Target, ribosomal protein uL14c from Psilotum nudum: MIQPQSYLKVTDNSGARKLMCIRILGTNNCKYANTGDTIIAVVKESVPNMPVKKSEIVRAVIVRTRKEMKRDNGIIIRFDDNAAVVINREGNLKGTRVHGPVDRELWKKNFTKIVSLAPEAF

Starting minibinder: GIIMPILKGDNPIKIIIDFLDEGVRLTFEYQDLLDPSQTAKVEIFVSRKNPNIRQDTLDLLDKVIN

Computed backbone of the complex, before any changes:
Amino acid sequence: MIQPQSYLKVTDNSGARKLMCIRILGTNNCKYANTGDTIIAVVKESVPNMPVKKSEIVRAVIVRTRKEMKRDNGIIIRFDDNAAVVINREGNLKGTRVHGPVDRELWKKNFTKIVSLAPEAF
Amino acid sequence: GIIMPILKGDNPIKIIIDFLDEGVRLTFEYQDLLDPSQTAKVEIFVSRKNPNIRQDTLDLLDKVIN
């Protein structure tokens, strides 16, 4: 379950490697974030000489979660980590690639660019 | 289960197939490009109660094998 103080892996090439969730944007009284939700987070780890720096406050979209999900066809899907990609205020990706699989529900939530940059969506 | 390693890159580096009494579990493992010792896995379970179990399983495998 992703909530404030949860750690997330960054799965893009923005320079951020690890995030800590500060708050979940959107619906009031939501205790947990799911794939397709936007969070405000602090960068806990980063790659040197990249635009996104350690301790920077960023917006991120959750692309994987450890929470088990049941699809309409009855298939059950679960990722082994919680992961996100970094976005700007306009909602555009800061990275140019997404490494690893993403939740296909992102497509339904209009995150078509994220899905197109990932190797696969499930 | 069966382990079927495939080519590195953005494709899965490992596929595990577990044939269970209650269904088929597929595990696709992807490598982190910045830290090759790190991986991301997706587990997908197709229930034997699903009338399309064979085709849904084959479709998932076809999706990731290039």
């Amino acid at each position: 379950m992703i909530q404030p103080q949860s750690y997330l892996k960054v799965t893009d090439n923005s320079g951020a490697r690890k995030l800590m969730c500060i708050r979940i944007l959107g619906t009031n009284n939501c205790k947990y974030a799911n794939t397709g939700d936007t969070i405000i987070a602090v960068v806990k780890e980063s790659v040197p000489n990249m635009p996104v720096k350690k301790s920077e406050i960023v917006r991120a979209v959750i692309v994987r979660t450890r929470k088990e999900m049941k699809r309409d066809n009855g298939i059950i899907i679960r990722f082994d980590d919680n992961a996100a990609v970094v976005i700007n205020r306009e909602g555009n990706l800061k990275g140019t690639r997404v490494h690893g699989p993403v939740d296909r529900e992102l497509w339904k939530k209009n995150f078509t660019k994220i899905v197109s940059l990932a190797p696969e969506a499930f | 289960g069966i382990i079927m390693p495939i080519l590195k890159g953005d494709n899965p580096i490992k596929i595990i197939i577990d044939f269970l009494d209650e269904g088929v579990r597929l595990t696709f493992e992807y490598q982190d490009l910045l830290d090759p010792s790190q991986t991301a896995k997706v587990e997908i379970f197709v229930s034997r109660k699903n009338p399309n179990i064979r085709q849904d399983t084959l479709d998932l495998l076809d999706k990731v094998i290039n």

The site centered on a target strand running from Ile75 to Phe79. The binder's fourth strand paired with it, forming backbone hydrogen bonds to target Ile76, Arg78 and the adjoining Asp80. Hydrophobic binder side chains gathered around target Phe122, while binder loops reached toward target Arg17, Arg97 and His99. Every structure and binding change described here came from a computer model, and none was measured.

The first mutant combined D10N and E43R. Binder Asp10 had formed a salt bridge with target Arg97 and touched Pro119, and binder Glu43 had paired with Arg78 through its backbone. The mutant ranked level with the baseline, the best design so far, which was kept. Asn10 lost the salt bridge, and Arg43 kept the pairing despite facing a like charge. Backbone hydrogen bonds can survive a change of side chain.

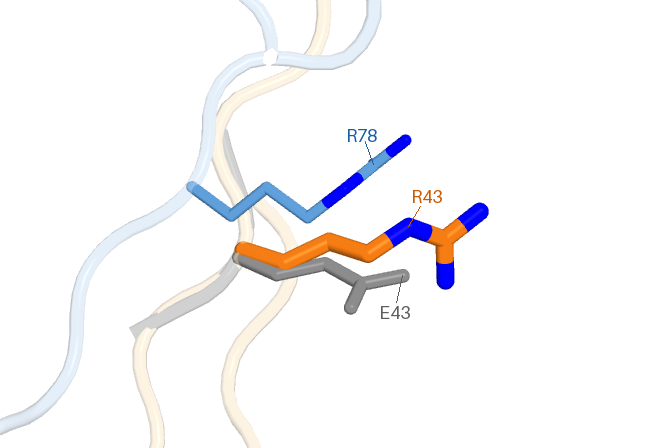
E43R beside target Arg78, with the old side chain in gray, the new one in orange and the target in blue. These views use one predicted model apiece and draw its polar contacts as dashes; the text follows the consensus of the predictions, so the two can differ.

D10T and L34A changed that same Asp10 along with binder Leu34, which had rested on target Arg17. The pair was predicted to impair binding severely, and no reliable pose emerged. Trimming the leucine may have removed useful surface, though threonine could share the blame.

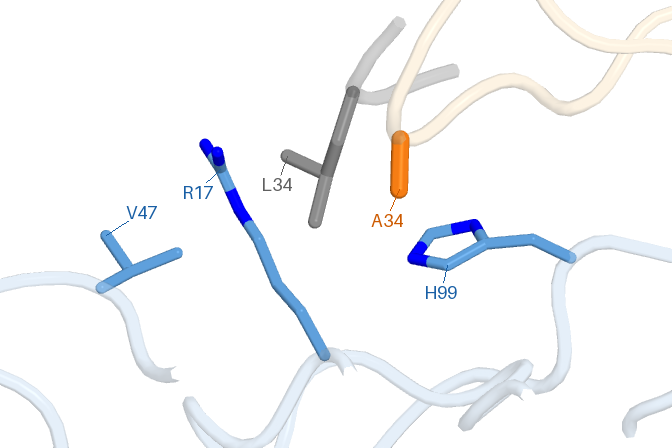
L34A with target Arg17, Val47 and His99.

A40I enlarged an alanine that only grazed the target, and K63W replaced a lysine that had bridged to target Glu120, bonded to Ala121's backbone and touched Phe122. Predicted binding was essentially unchanged, so neither was kept. Ile40 packed against target Arg64 and Pro101, and Trp63 against Arg104, perhaps offsetting the lost polar contacts.

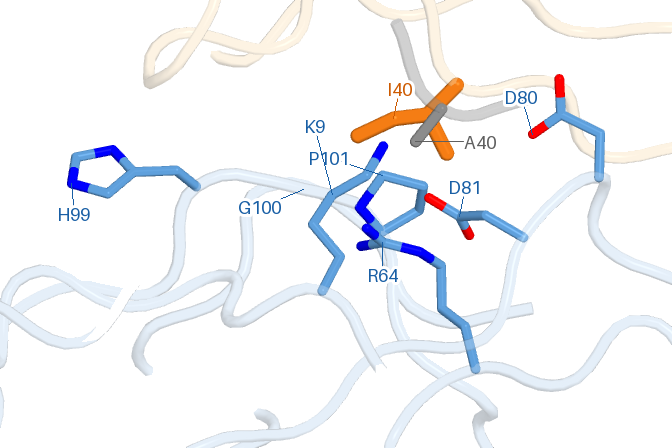
A40I among target residues including Arg64 and Pro101.

D10W and A40M revisited the binder's Arg97 partner and that lightly touching alanine. By the model, this mutant was far less likely to bind, and it had no dependable pose. Tryptophan might have crowded the loop, or methionine might have fitted less well than isoleucine.

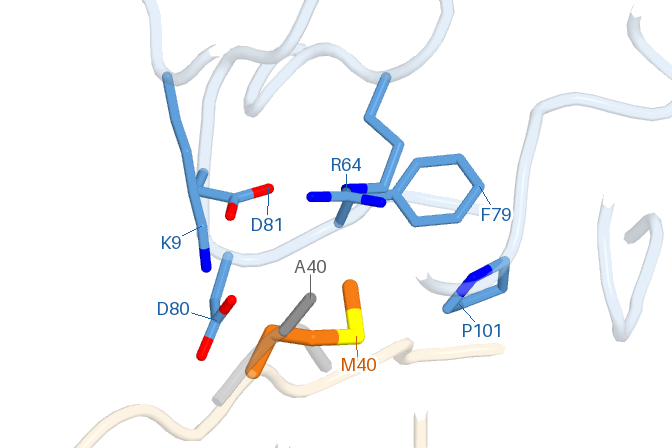
A40M near target Lys9, Arg64, Asp81 and Pro101.

L34V shortened the leucine on target Arg17, and K63F replaced the lysine beside Glu120. Together they were expected to hurt. Val34 still reached Arg17, but Phe63 merely brushed Glu120 and Ala121, and binder Asp56 left Ile75. Unlike tryptophan, phenylalanine found no substitute packing, which may explain the decline.

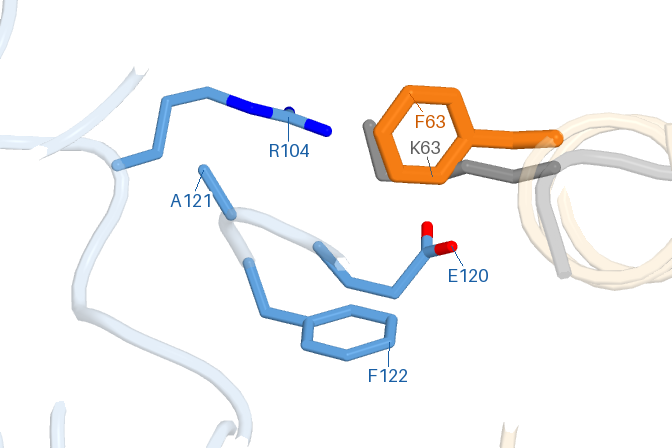
K63F with target Arg104, Glu120, Ala121 and Phe122.

F28M replaced a binder ring lying against target Phe122, and E43K changed the residue paired with Arg78. The mutant ranked far lower and could not be placed with confidence. Since position 43 had accepted positively charged arginine, losing the ring was the likelier cause.

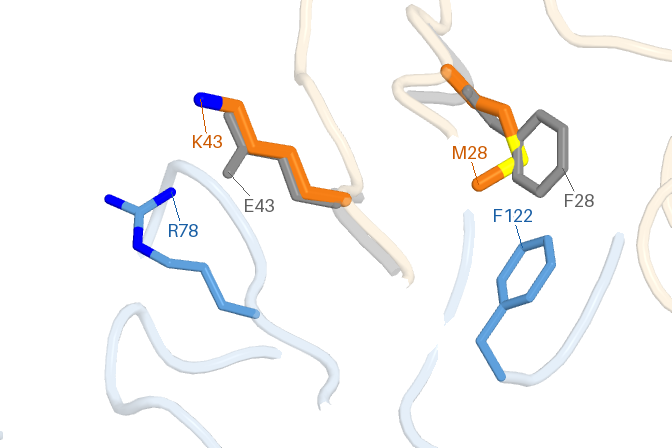
E43K and F28M overlaid on the baseline's pose, with target Arg78 and Phe122.

I44V and F45N both lay on the pairing strand, where binder Ile44 had packed against target Ile77 and Phe122, and Phe45 against its backbone partner Ile76. They were predicted to destabilize the complex greatly, leaving no trustworthy pose. Both reduced hydrophobic surface, and asparagine also favors strands poorly, so either could have contributed.

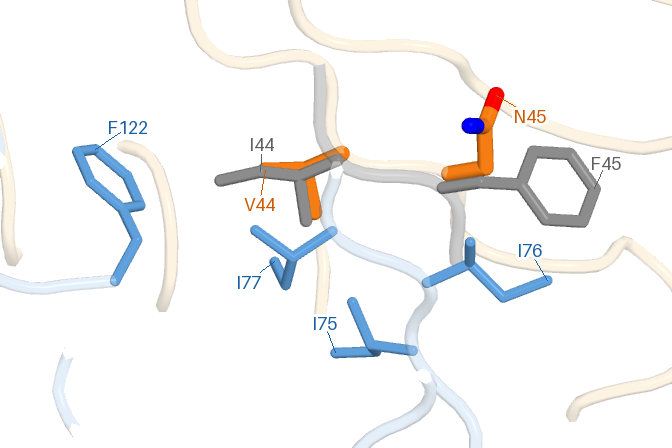
I44V and F45N facing target Ile75, Ile76, Ile77 and Phe122.

A40Q and V42T altered the small alanine and a binder valine nestled against target Phe79 and Phe122. Predicted binding fell sharply, with no convincing pose. Threonine resembles valine in shape, but its hydroxyl probably suited those rings badly. Glutamine's share remained unknown.

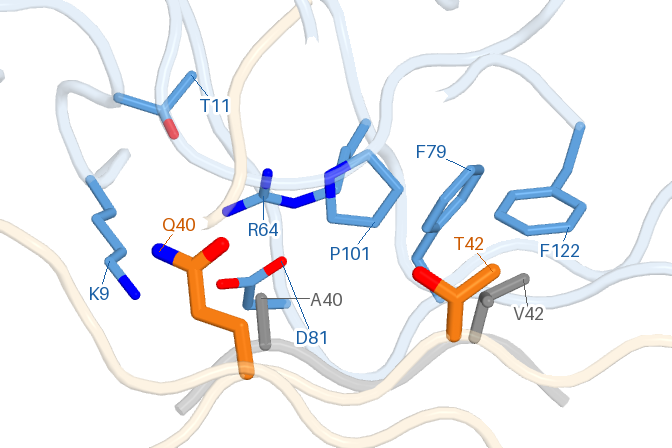
V42T and A40Q overlaid on the baseline's pose, near target Arg64, Phe79, Pro101 and Phe122.

L33R and L34M replaced loop leucines that had touched target His99 and Arg17, respectively. This mutant was predicted to improve binding and became the baseline. Arg33 made no lasting contact, and Met34 only skimmed Arg97. However, binder Asp32 now bridged to Arg97 and packed on His99, while binder Asp35 bridged to Arg17. The benefit probably came from the loop settling so that its acids met the target's arginines.

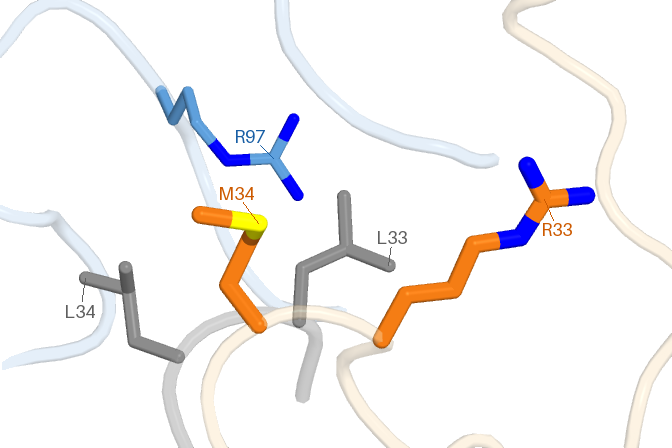
L34M and L33R near target Arg97, with the old binder overlaid on the new pose.

E43D, made alone, shortened the glutamate paired with target Arg78. The ranking hardly moved, and the baseline stood. Asp43 kept the backbone pairing and added a salt bridge to Arg78, suggesting that charge pairing mattered little here.

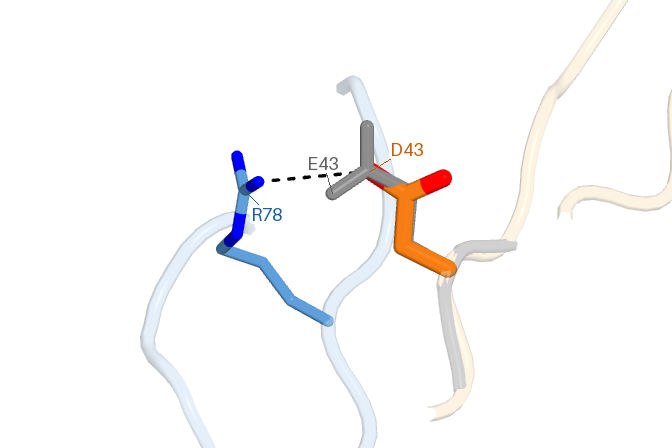
E43D beside target Arg78.

L7K changed a binder leucine with no persistent target contact, and M34K changed the methionine skimming Arg97. The pair ranked higher and was carried forward. Lys7 stayed clear of the target, while Lys34 packed against Arg97 despite their like charges. Target Glu120 traded its salt bridge with binder Lys63 for one with Lys8 and gained a hydrogen bond from Tyr30. Binder Gln38 also bonded to target Val10's backbone. These indirect gains may explain the result, though neither mutation was isolated.

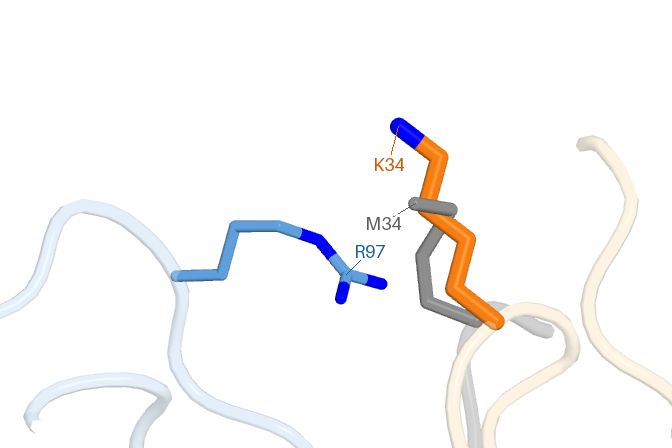
M34K beside target Arg97.

E43R returned at the position paired with Arg78, joined by D56N in a helix residue touching target Ile75. The model saw no clear difference, and neither was retained. Arg43 bridged to target Asp80 and Asn56 bonded to Asn73's backbone, but Arg43 also faced Arg78's charge, and binder Lys41 lost a hydrogen bond to Asp80. Gains and losses may have canceled.

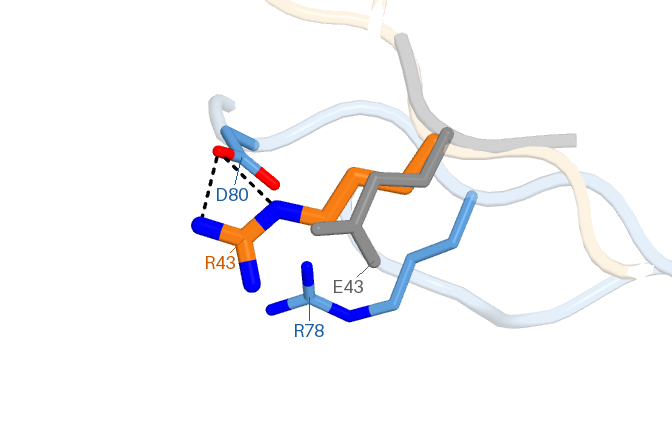
E43R with target Arg78 and Asp80.

D32E lengthened the binder acid engaging target Arg97 and His99, while K41L replaced the lysine that bonded to and packed against Asp80. They were expected neither to help nor to hurt, and were dropped. Both new residues reproduced the old contacts, probably because position 32 stayed acidic and position 41 bonded through its backbone.

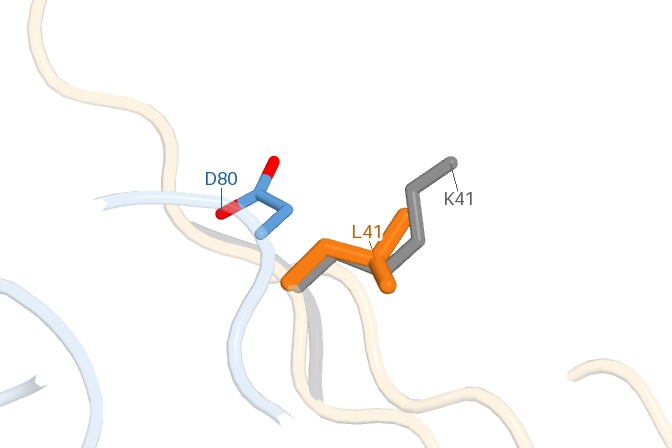
K41L beside target Asp80.

Y30E replaced a tyrosine spanning target Pro101, Pro119, Glu120 and Phe122, and T39V changed a threonine whose backbone bonded to target Lys9. The mutant ranked about even, leaving the baseline in place. Val39 kept its bond, but Glu30 packed only on Pro119 and sat near negatively charged Glu120. New hydrogen bonds from binder Lys8 and Gln38 may have compensated, though the contacts did not fully explain this tolerance.

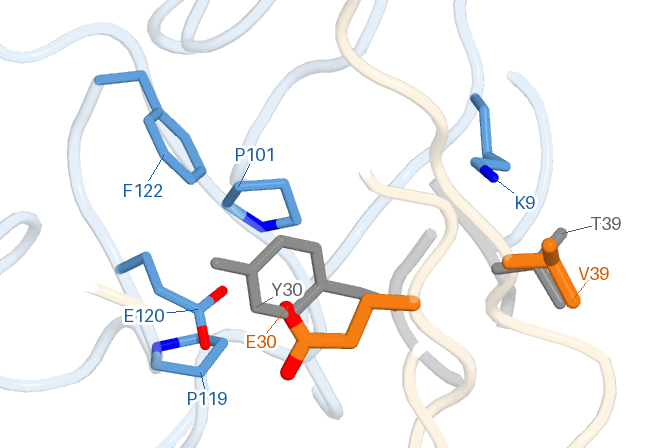
Y30E and T39V with target Lys9, Pro101, Pro119, Glu120 and Phe122.

P12R replaced a proline in the binder's second strand that had no regular contact with the target. It was predicted to stabilize the complex and became the new baseline. Arg12 made no steady contact either, but binder Asp10 regained its bridge to Arg97, Asn11 packed on Pro119, and Gln38 bonded to His99. Proline restricts the backbone and lacks an amide hydrogen, so replacing it may have let its neighbors sit better.

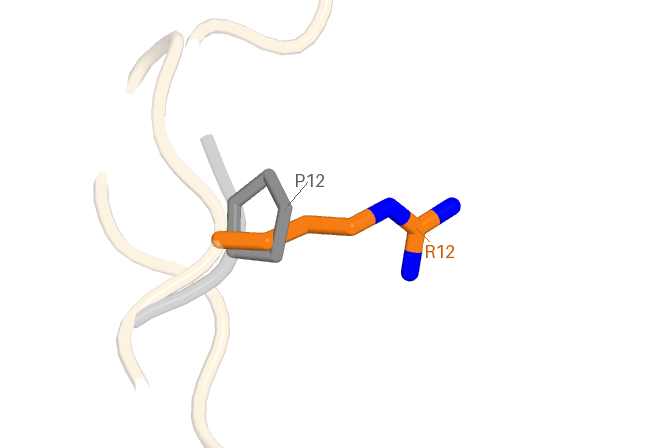
P12R, with no target residue close enough to be drawn.

E43I changed the Arg78 partner, and L60I reshaped a helix leucine resting on target Phe122. Binding was predicted to stay much the same, so the baseline held. Ile43 kept the pairing and packed against Arg78, possibly making up for Ile60 and binder Lys63 both slipping off Phe122.

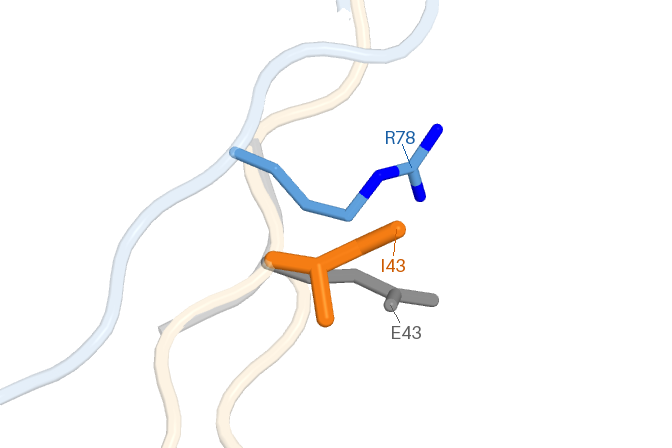
E43I beside target Arg78.

D10E lengthened the acid bridging to target Arg97, and F45M replaced the ring on Ile76. With no appreciable shift in rank, they were set aside. Glu10 touched Arg97 without a salt bridge, and Met45 kept only its backbone pairing. Neither the bridge nor the ring appeared essential.

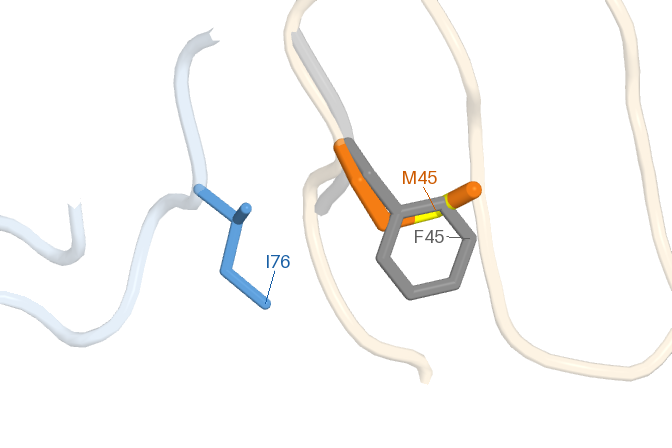
F45M beside target Ile76.

K34L restored leucine where lysine had lain against target Arg97, and F45L changed the ring covering Ile76. This mutant was about as likely to bind, by the model, and was not adopted. Both leucines preserved the packing, and Leu45 the backbone pairing, suggesting that a sizable hydrocarbon surface sufficed at each position.

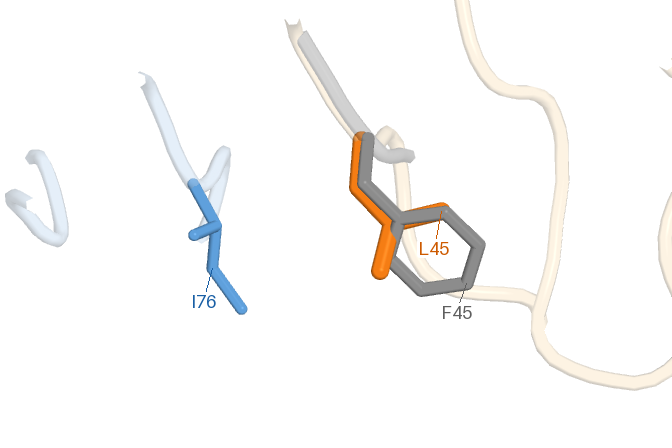
F45L beside target Ile76.

The best design overall carried L7K, P12R, L33R and L34K. It ranked far higher than the starting binder, and its interface was predicted with confidence.

Final minibinder: GIIMPIKKGDNRIKIIIDFLDEGVRLTFEYQDRKDPSQTAKVEIFVSRKNPNIRQDTLDLLDKVIN

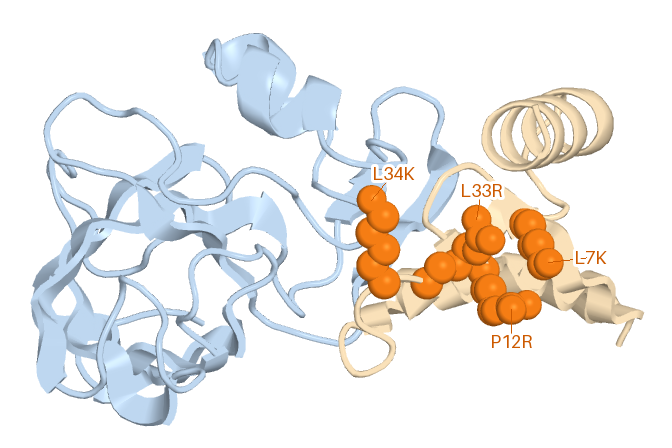
The final complex, with the target in pale blue, the binder in pale orange and the changed side chains as orange spheres.

For this target, the predictions favored a binder strand whose positions 41, 43 and 45 paired with target Asp80, Arg78 and Ile76, alongside hydrophobic packing by binder Phe28, Val42 and Ile44 around target Phe122. Shrinking those packing residues or making them polar looked risky, although each such change came with a second mutation. Position 43 accepted acidic, basic and hydrophobic side chains, and position 45 accepted phenylalanine, leucine or methionine. Binder Tyr30 and Leu60 proved more replaceable than their contacts suggested.

Around that core, the model favored an acid at binder position 32 facing target Arg97, polar partners for Glu120 such as binder Lys8, and leucine, methionine or lysine at position 34. It preferred arginine to proline at position 12, a reminder that residues outside the interface can shape it. The predictions also argued for caution with threonine or tryptophan at 10, small side chains at 34, methionine or glutamine at 40, asparagine at 45 and phenylalanine at 63, each seen only in double mutants that ranked lower.